The target was an Ig-like domain-containing protein from Alphaproteobacteria.

Target sequence: MRNSLVFLAPLALAACADDPGESGDAAASVAQSSPASQVSDPQVNRWFYKRATQTVLFGPANSEGIVSLSCNLSLDEDDAMVAFQWLSAAQEGAEETVTVASGDRSVEFAVTGTASALGPDAIWNGEIAANDPAIAFLAAASEPLTFTLGNESVTTPADEAIDRVVTACN

Starting nanobody, numbered sequentially along the chain: EVQLVESGGGLVQPGGSLRLSCVGSGRFLDFRLLGWYRQAPGQEPEFLARISIKGRTEYADSVKGRFTISRDLAKSTVYLQMDYLKPEDTAVYYCNAQFRGFPGHAWGQGTQVTVSS

The two are predicted to dock like this:
């Protein structure tokens, strides 16, 4: 349980919605602020929106998240893709299906075990066309979302930030 | 793992120029996009420029015409040429690489650029 030492999460999280120097070199901004809401509850999982990288992630504050959605723009390709990631150990190249249920409806999309820059283990990565009906379902959800991958599941509230990320891709 | 190291920041007078460099290591060449962002104290980070593997570029309106992104893939390096610098360009400048894998973005530690008369 080597959380703090390999905690490069601040850099990745800063890239997603906040600045990379949120905790680092902004001594002046840190000296003035004492808003309790920023780090007040790291144990409660929630959706965090990262505007700089058009990413929303669900998990503890200041973490890489448990699941995430990003708008992956590519200047070399015509299609915008939504990248879905589930931070759980995978074998590289393994193929699985994620099911997302909300209310009486559900959608599915494929994920693949994909190399991780943070360590030796692969994680689950899916790339879904931004105009795919599964993406529209996620963006429009108003009931809690349950993500299922094999024997694992994660339940989240609905959150408008998901729609913000999807809208950035369209 | 990918590591990014920025250099080339410093103090410059208004109207001056700087060239920032960012050297990548590890699986750096697996990037989809390379880019530059900046953050001034008390501000949210601002996108400046990005470049693809094929060399296609995009710029924020605030810097278009003054800043130029380029890269040298043989040296695993991305550059930001900054011309006609203004006091409002004062910030910490960050190199960014976007990947398909996890994490989706890698960041450098940042380099300070200060534009003052």
């Amino acid at each position: 349980m080597r959380n703090s030492l390999v905690f490069l999460a601040p850099l990745a999280l800063a890239a997603c919605a906040d600045d990379p120097g949120e905790s680092g070199d902004a001594a002046a901004s840190v000296a003035q602020s004492s808003p309790a809401s920023q780090v007040s509850d790291p144990q409660v999982n929630r959706w965090f929106y990262k505007r700089a990288t058009q990413t929303v992630l669900f998990g503890p504050a200041n973490s890489e998240g448990i699941v995430s959605l990003s708008c992956n723009l590519s200047l070399d390709e015509d299609d915008a893709m939504v990248a879905f990631q589930w931070l759980s150990a995978a074998q590289e190249g393994a193929e699985e299906t994620v099911t997302v249920a909300s209310g009486d409806r559900s959608v599915e999309f494929a994920v693949t075990g994909t190399a991780s820059a943070l360590g030796p283990d692969a994680i689950w990565n899916g790339e879904i066309a931004a105009n795919d009906p599964a993406i529209a379902f996620l963006a429009a959800a108003s009931e809690p979302l349950t993500f299922t991958l094999g024997n694992e599941s994660v339940t989240t509230p609905a959150d408008e930030a998901i729609d913000r990320v999807v809208t950035a891709c369209n | 793992e990918v590591q990014l190291v920025e250099s080339g920041g410093g103090l410059v007078q208004p109207g001056g120029s700087l060239r920032l460099s960012c050297v990548g290591s590890g699986r750096f060449l697996d990037f989809r996009l390379l880019g530059w962002y900046r953050q001034a104290p008390g501000q949210e980070p601002e996108f400046l420029a990005r470049i693809s593997i094929k060399g296609r570029t995009e710029y924020a309106d605030s810097v278009k015409g003054r800043f130029t992104i380029s890269r040298d893939l043989a040296k695993s390096t991305v550059y930001l040429q900054m011309d006609y610098l203004k006091p409002e360009d004062t910030a910490v400048y960050y190199c960014n690489a976007q990947f398909r894998g996890f994490p989706g973005h890698a960041w450098g530690q940042g380099t300070q650029v200060t534009v003052s008369s």

All structures and binding outcomes here are predictions from modelled interfaces, not measurements.

The first candidate, R50E in the binder's CDR2, was far less likely to bind than the starting sequence, by the model. R50 had packed against target L75, and with glutamate there the nanobody could not be placed with confidence. Arginine's long stem can cover a leucine, so the shorter side chain may have left L75 exposed.

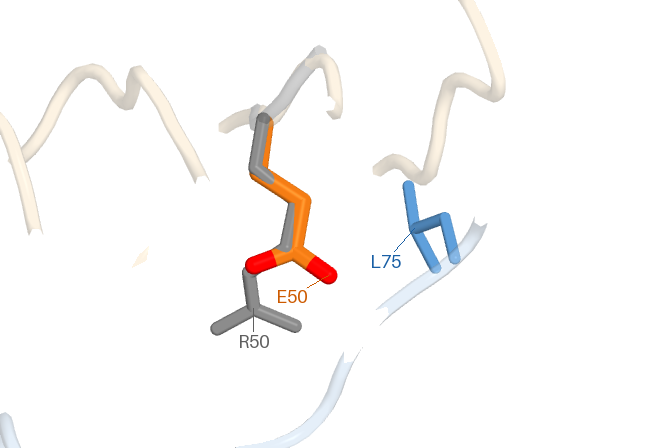
R50E overlaid on the earlier pose near target L75, with the old side chain gray, the new one orange and target residues blue. Dashes in these pictures mark polar contacts in a single prediction; some don't hold up in repeat predictions, and the text doesn't count them.

F102E, in CDR3, made the binder more likely to bind in the model and became the parent sequence. The phenylalanine had lain against target E64, Q85, L87 and I123, while its backbone hydrogen-bonded to S116 and A117. In a shifted pose, the glutamate packed against target S116 and hydrogen-bonded to it and to the A117 backbone. Binder E1 and V2 also reached target G119 and A117, and binder R32 bonded to the target N72 backbone. The gain may have come from this rearrangement as much as from the new side chain.

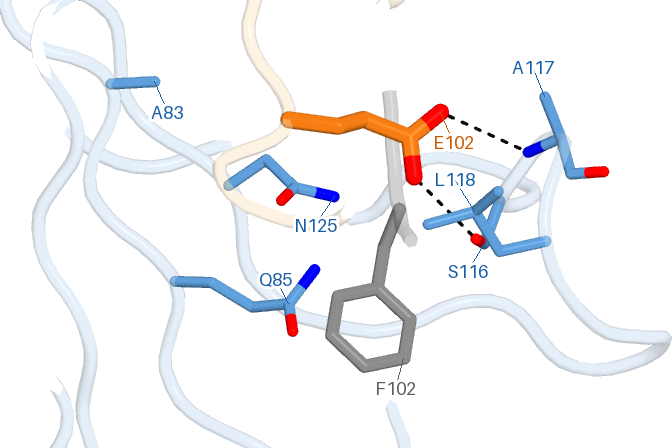
F102E, with the old binder overlaid on the new pose, near target Q85, S116, A117 and L118.

With R27S in CDR1, the model judged binding much less likely. R27 had hydrogen-bonded to the backbone of target A115 and rested on A117, whereas the serine candidate had no reliable pose. Serine was probably too short to reach this loop.

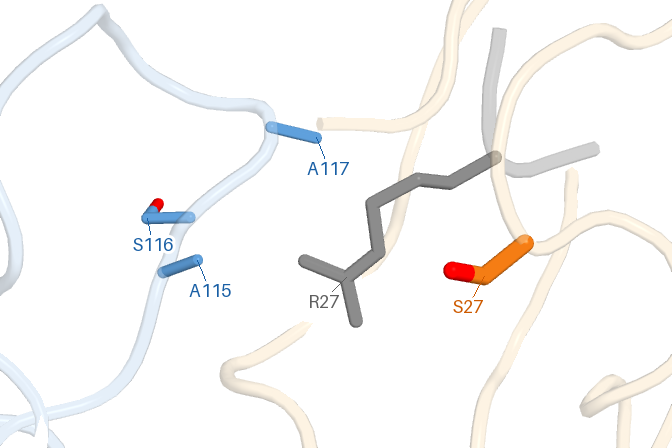
R27S beside target A115, S116 and A117.

L33F, also in CDR1, sharply lowered the predicted chance of binding. L33 had made a hydrophobic contact with target L75, and no dependable complex emerged after the change. Phenylalanine is hydrophobic too, which suggests that its larger, rigid ring was the problem.

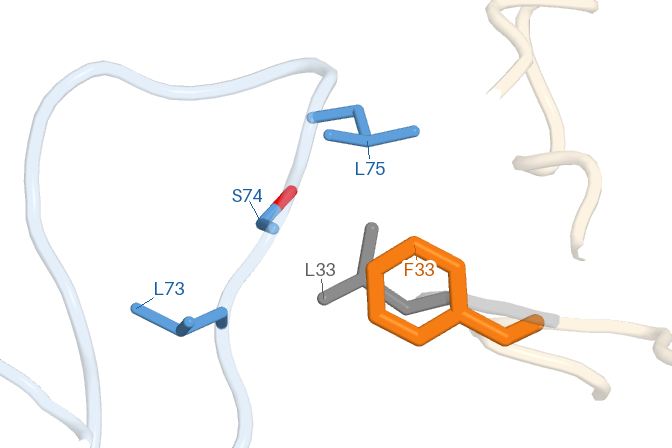
L33F beside target L73, S74 and L75.

The CDR2 candidate S52N was less likely to bind, according to the model. Like serine, asparagine touched target L75 and hydrogen-bonded to D76, and it added a bond to the S74 backbone. However, binder K54 lost its backbone bond to target D76, and binder R100 its salt bridge with target E77. The larger side chain may have nudged CDR2 out of position, so an extra hydrogen bond did not make a better interface.

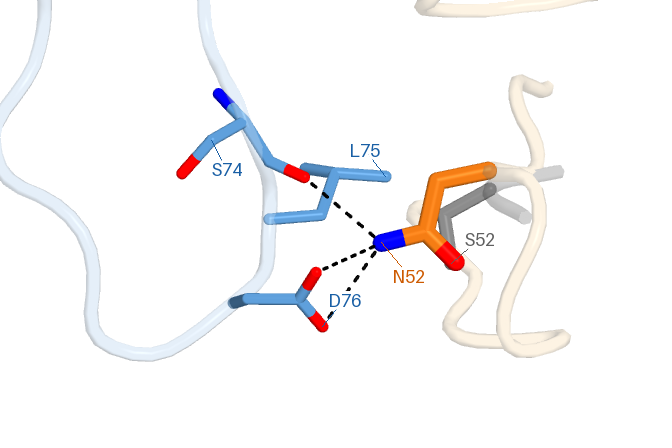
S52N beside target S74, L75 and D76.

Binding became far less likely in the model with E58T, further along CDR2. Both glutamate and threonine packed against target L75, and the only loss seen was the salt bridge between binder R100 and target E77. These contacts did not explain so large a drop.

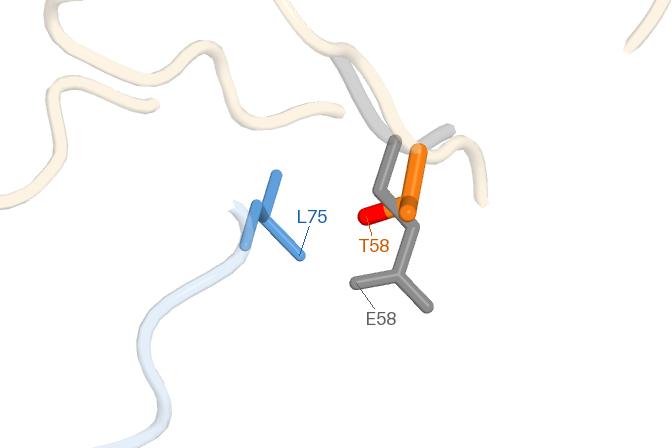
E58T beside target L75.

For G101N in CDR3, the prediction was a much lower likelihood of binding. The glycine had only grazed target N72, A83, F84 and N125 to E127. Asparagine pressed against target E127 and bonded to it through the backbone, but its neighbours suffered. Binder F99 lost its backbone bond to target N72, and binder R100 lost its salt bridges with target E77 and E127. Glycine's small size or flexibility probably let the loop lie close to the target strands.

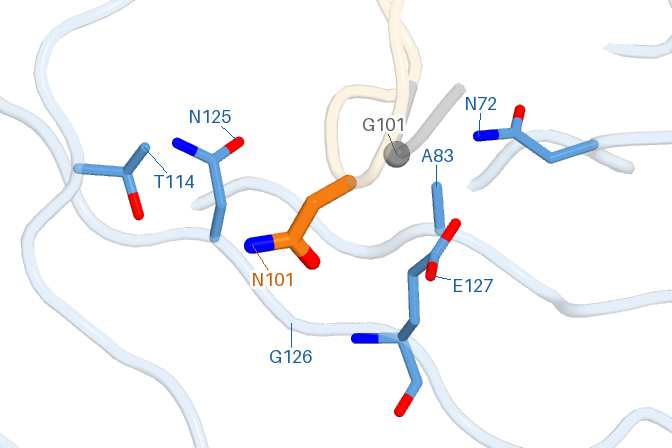
G101N among target N72, A83, N125, G126 and E127.

K54Y in CDR2 left the nanobody far less likely to bind, by the model. K54 had packed against target D76 and hydrogen-bonded to it through the backbone, while the tyrosine candidate gave no trustworthy pose. A flexible, positive side chain plausibly suited this acidic loop better than a neutral ring.

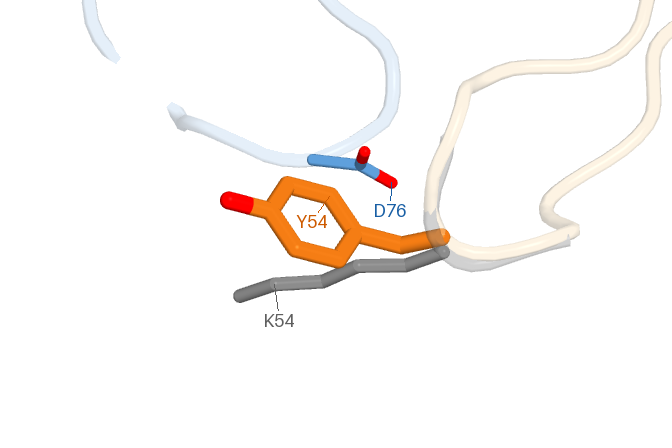
K54Y overlaid on the earlier pose near target D76.

The model rated R32E, in CDR1, more likely to bind, and it joined F102E in the parent sequence. R32 had bonded to the target N72 backbone, packed against N72 and S74, and formed a salt bridge with E127. Glutamate made only a hydrogen bond to target S74. The bond from binder Q98 to target N72 also disappeared, as did the salt bridge from binder R100 to target E77, so that bridge was evidently dispensable. With more lost than gained, the contacts did not account for the improvement.

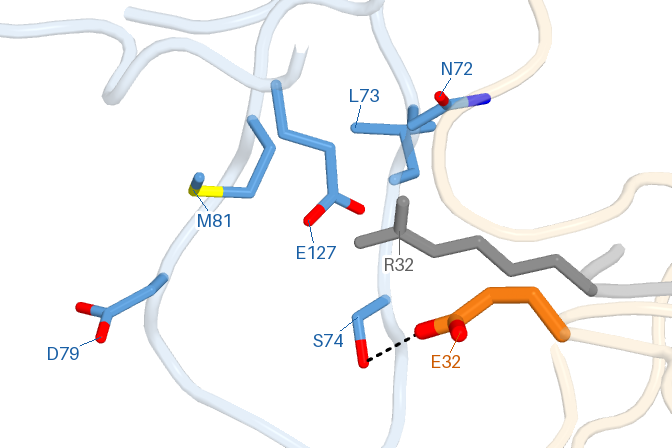
R32E near target N72, L73, S74 and E127.

P103A in CDR3 left the binder about as likely to bind in the model, and the parent sequence kept its proline. P103 had lain across target S68 to S70 and A83 to Q85, with a backbone bond to T55, whereas alanine touched only S68 and A83. As the pose shifted, binder Q98 and E102 gained contacts with target N72, while binder R27, F99 and E102 lost contacts with the target's S116 to L118 stretch. These gains may have offset the losses.

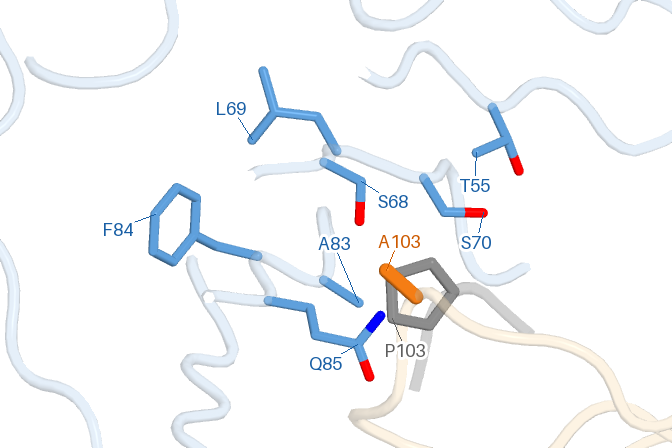
P103A near target T55, S68 to S70 and A83 to Q85.

Next came E102N, which was predicted to be much less likely to bind. The glutamate's hydrogen bonds to target S116 and the A117 backbone gave way to a bond with the A115 backbone. The pose moved, separating binder V2 from target A117 and breaking the bond from binder R27 to target A115. Polarity alone was therefore not enough at this CDR3 position, and glutamate's reach or charge probably mattered.

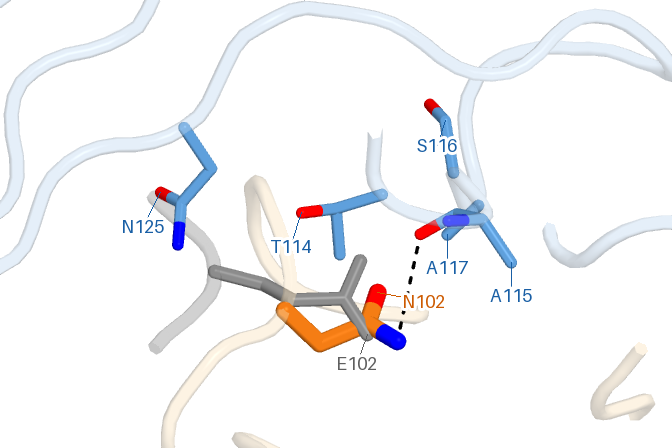
E102N, with the old binder overlaid on the new pose, near target A115, S116 and A117.

R27S, tried on the parent sequence that now included R32E, again cut the modelled likelihood of binding steeply. Here R27 had bonded to the backbones of target A115 and S116 and packed against A117, and serine once more yielded no credible complex. The same result in both backgrounds supported a role for this arginine as an anchor.

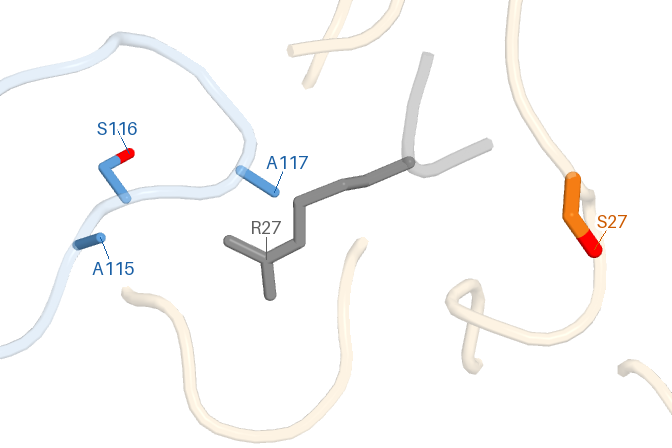
R27S overlaid on the earlier pose near target A115, S116 and A117.

G104H in CDR3 produced a candidate that was more likely to bind, by the model, and was carried forward as the parent sequence. Glycine had merely brushed target L118. Histidine packed against target L5, L57, E64 and S68, hydrogen-bonding to S68 and the E64 backbone. Binder Q98 and E102 gained contacts with target N72, and binder P103 traded its packing on target S70 for a backbone bond, although binder E32 and Y37 let go of target S74 and T53. A ring that can both pack and hydrogen-bond appeared to suit this partly hydrophobic, partly polar patch.

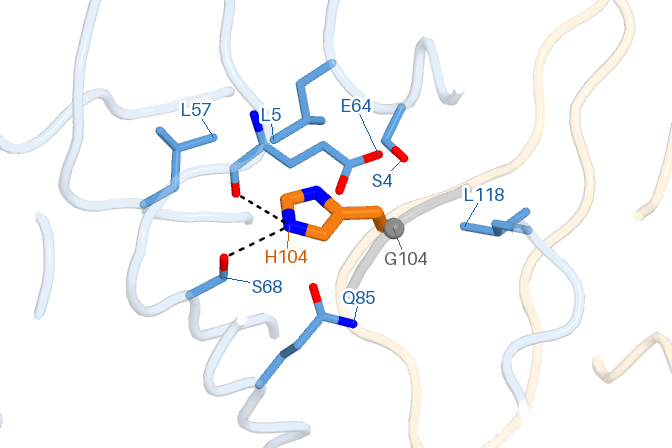
G104H among target L5, L57, E64, S68 and L118.

R50G in CDR2 was far less likely to bind in the model. Glycine scarcely reached target L75, which arginine had covered, and the pose shifted. Binder E1 and V2 left target G119 and A117, and new contacts with target L118 and L87 did not compensate. Since both glutamate and glycine fared badly here, losing arginine's length or positive charge seemed a better explanation than repulsion from an added acid.

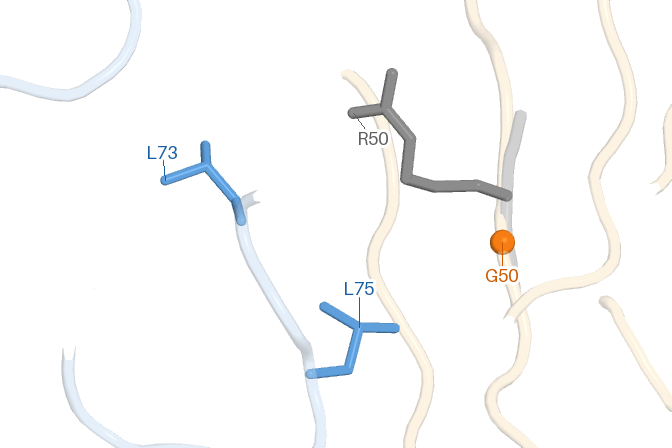
R50G beside target L73 and L75.

By the model, F99I in CDR3 made binding less likely. F99 had packed against target A117 and L118 and made a backbone bond to N72, but isoleucine kept only the A117 contact. Binder R27 also lost its packing on target A117 and binder R100 its hold on target E127, while binder E1, E32 and Y37 gained hydrogen bonds. The smaller, branched side chain probably could not span the surface that the ring had covered.

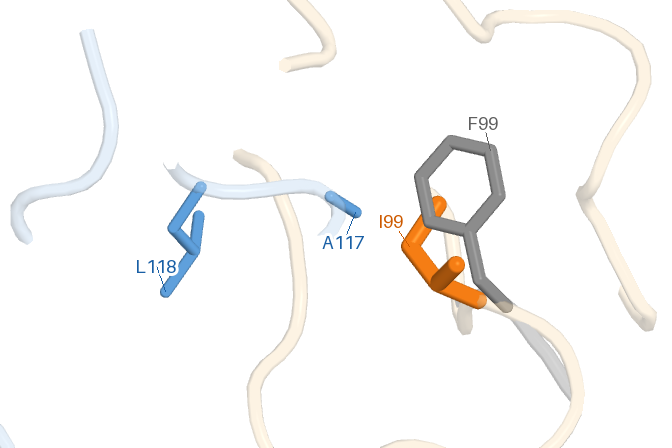
F99I beside target A117 and L118.

The predicted chance of binding fell a long way with A106W in CDR3. Alanine had sat at the edge of target L118, and tryptophan packed against A117 instead. Binder E32 and H104 gained contacts with target S74 and L118, but binder V2 lost its packing and backbone pairing with target A117, and binder E1 left target G119. The bulky ring seemed to have displaced the nanobody's N-terminus.

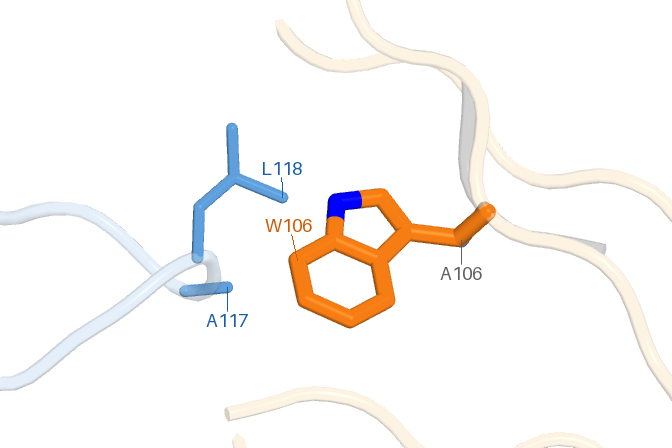
A106W beside target A117 and L118.

The CDR3 change R100Q gave a candidate that the model found far less likely to bind. R100 had packed against target E127 and formed a salt bridge with it, and with glutamine no convincing pose was found. Glutamine is shorter and uncharged, so the loss of that pairing was the probable cause.

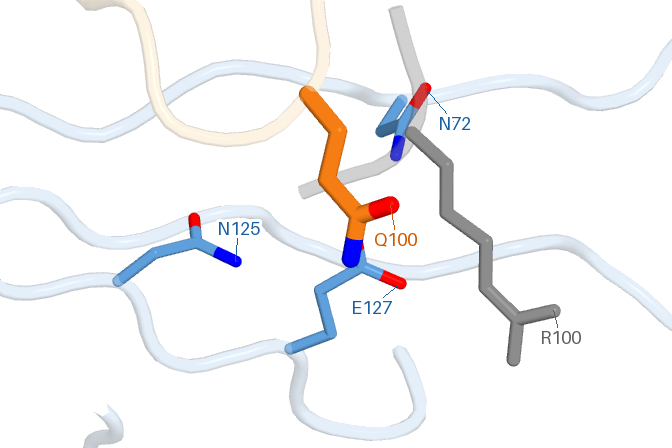
R100Q near target N72, N125 and E127.

The best design overall carried R32E/F102E/G104H. By the model, it was far more likely to bind than the starting nanobody, and its interface was predicted with confidence.

Final sequence: EVQLVESGGGLVQPGGSLRLSCVGSGRFLDFELLGWYRQAPGQEPEFLARISIKGRTEYADSVKGRFTISRDLAKSTVYLQMDYLKPEDTAVYYCNAQFRGEPHHAWGQGTQVTVSS

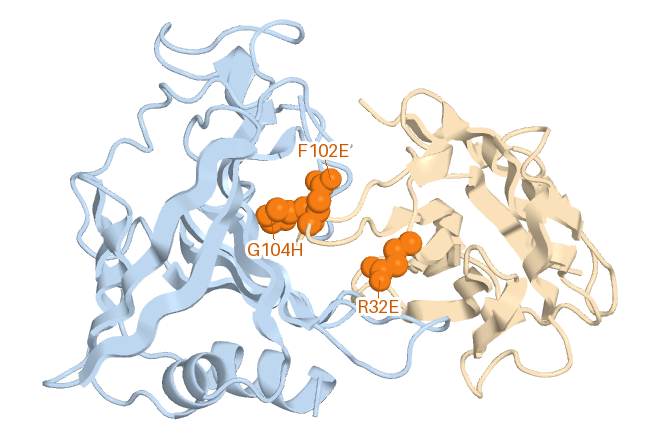
The final complex, with the target pale blue, the binder pale orange and the side chains that differ from the start as orange spheres.

Against this target, the predictions favored a binder that held two loops and laid CDR3 across the neighbouring strands. Around target L75 and D76, they favored a leucine at binder position 33, a small serine at 52, and the long, charged side chains of R50, K54 and E58. At the target's A115 to P120 stretch, they favored arginine at binder position 27, an aromatic ring at 99, glutamate at 102 and room for the N-terminal E1 and V2. On the strands, they favored binder R100 paired with target E127, glycine at 101, and histidine at 104 against target L5, L57, E64 and S68. Binder position 103 accepted proline or alanine, and glutamate outperformed arginine at 32 for unclear reasons. The changes to avoid, by the model, were replacing binder R27, R50, E58, F99, R100 or E102 with smaller side chains and adding bulk at 33, 52, 54, 101 or 106, even where the new residue made contacts of its own.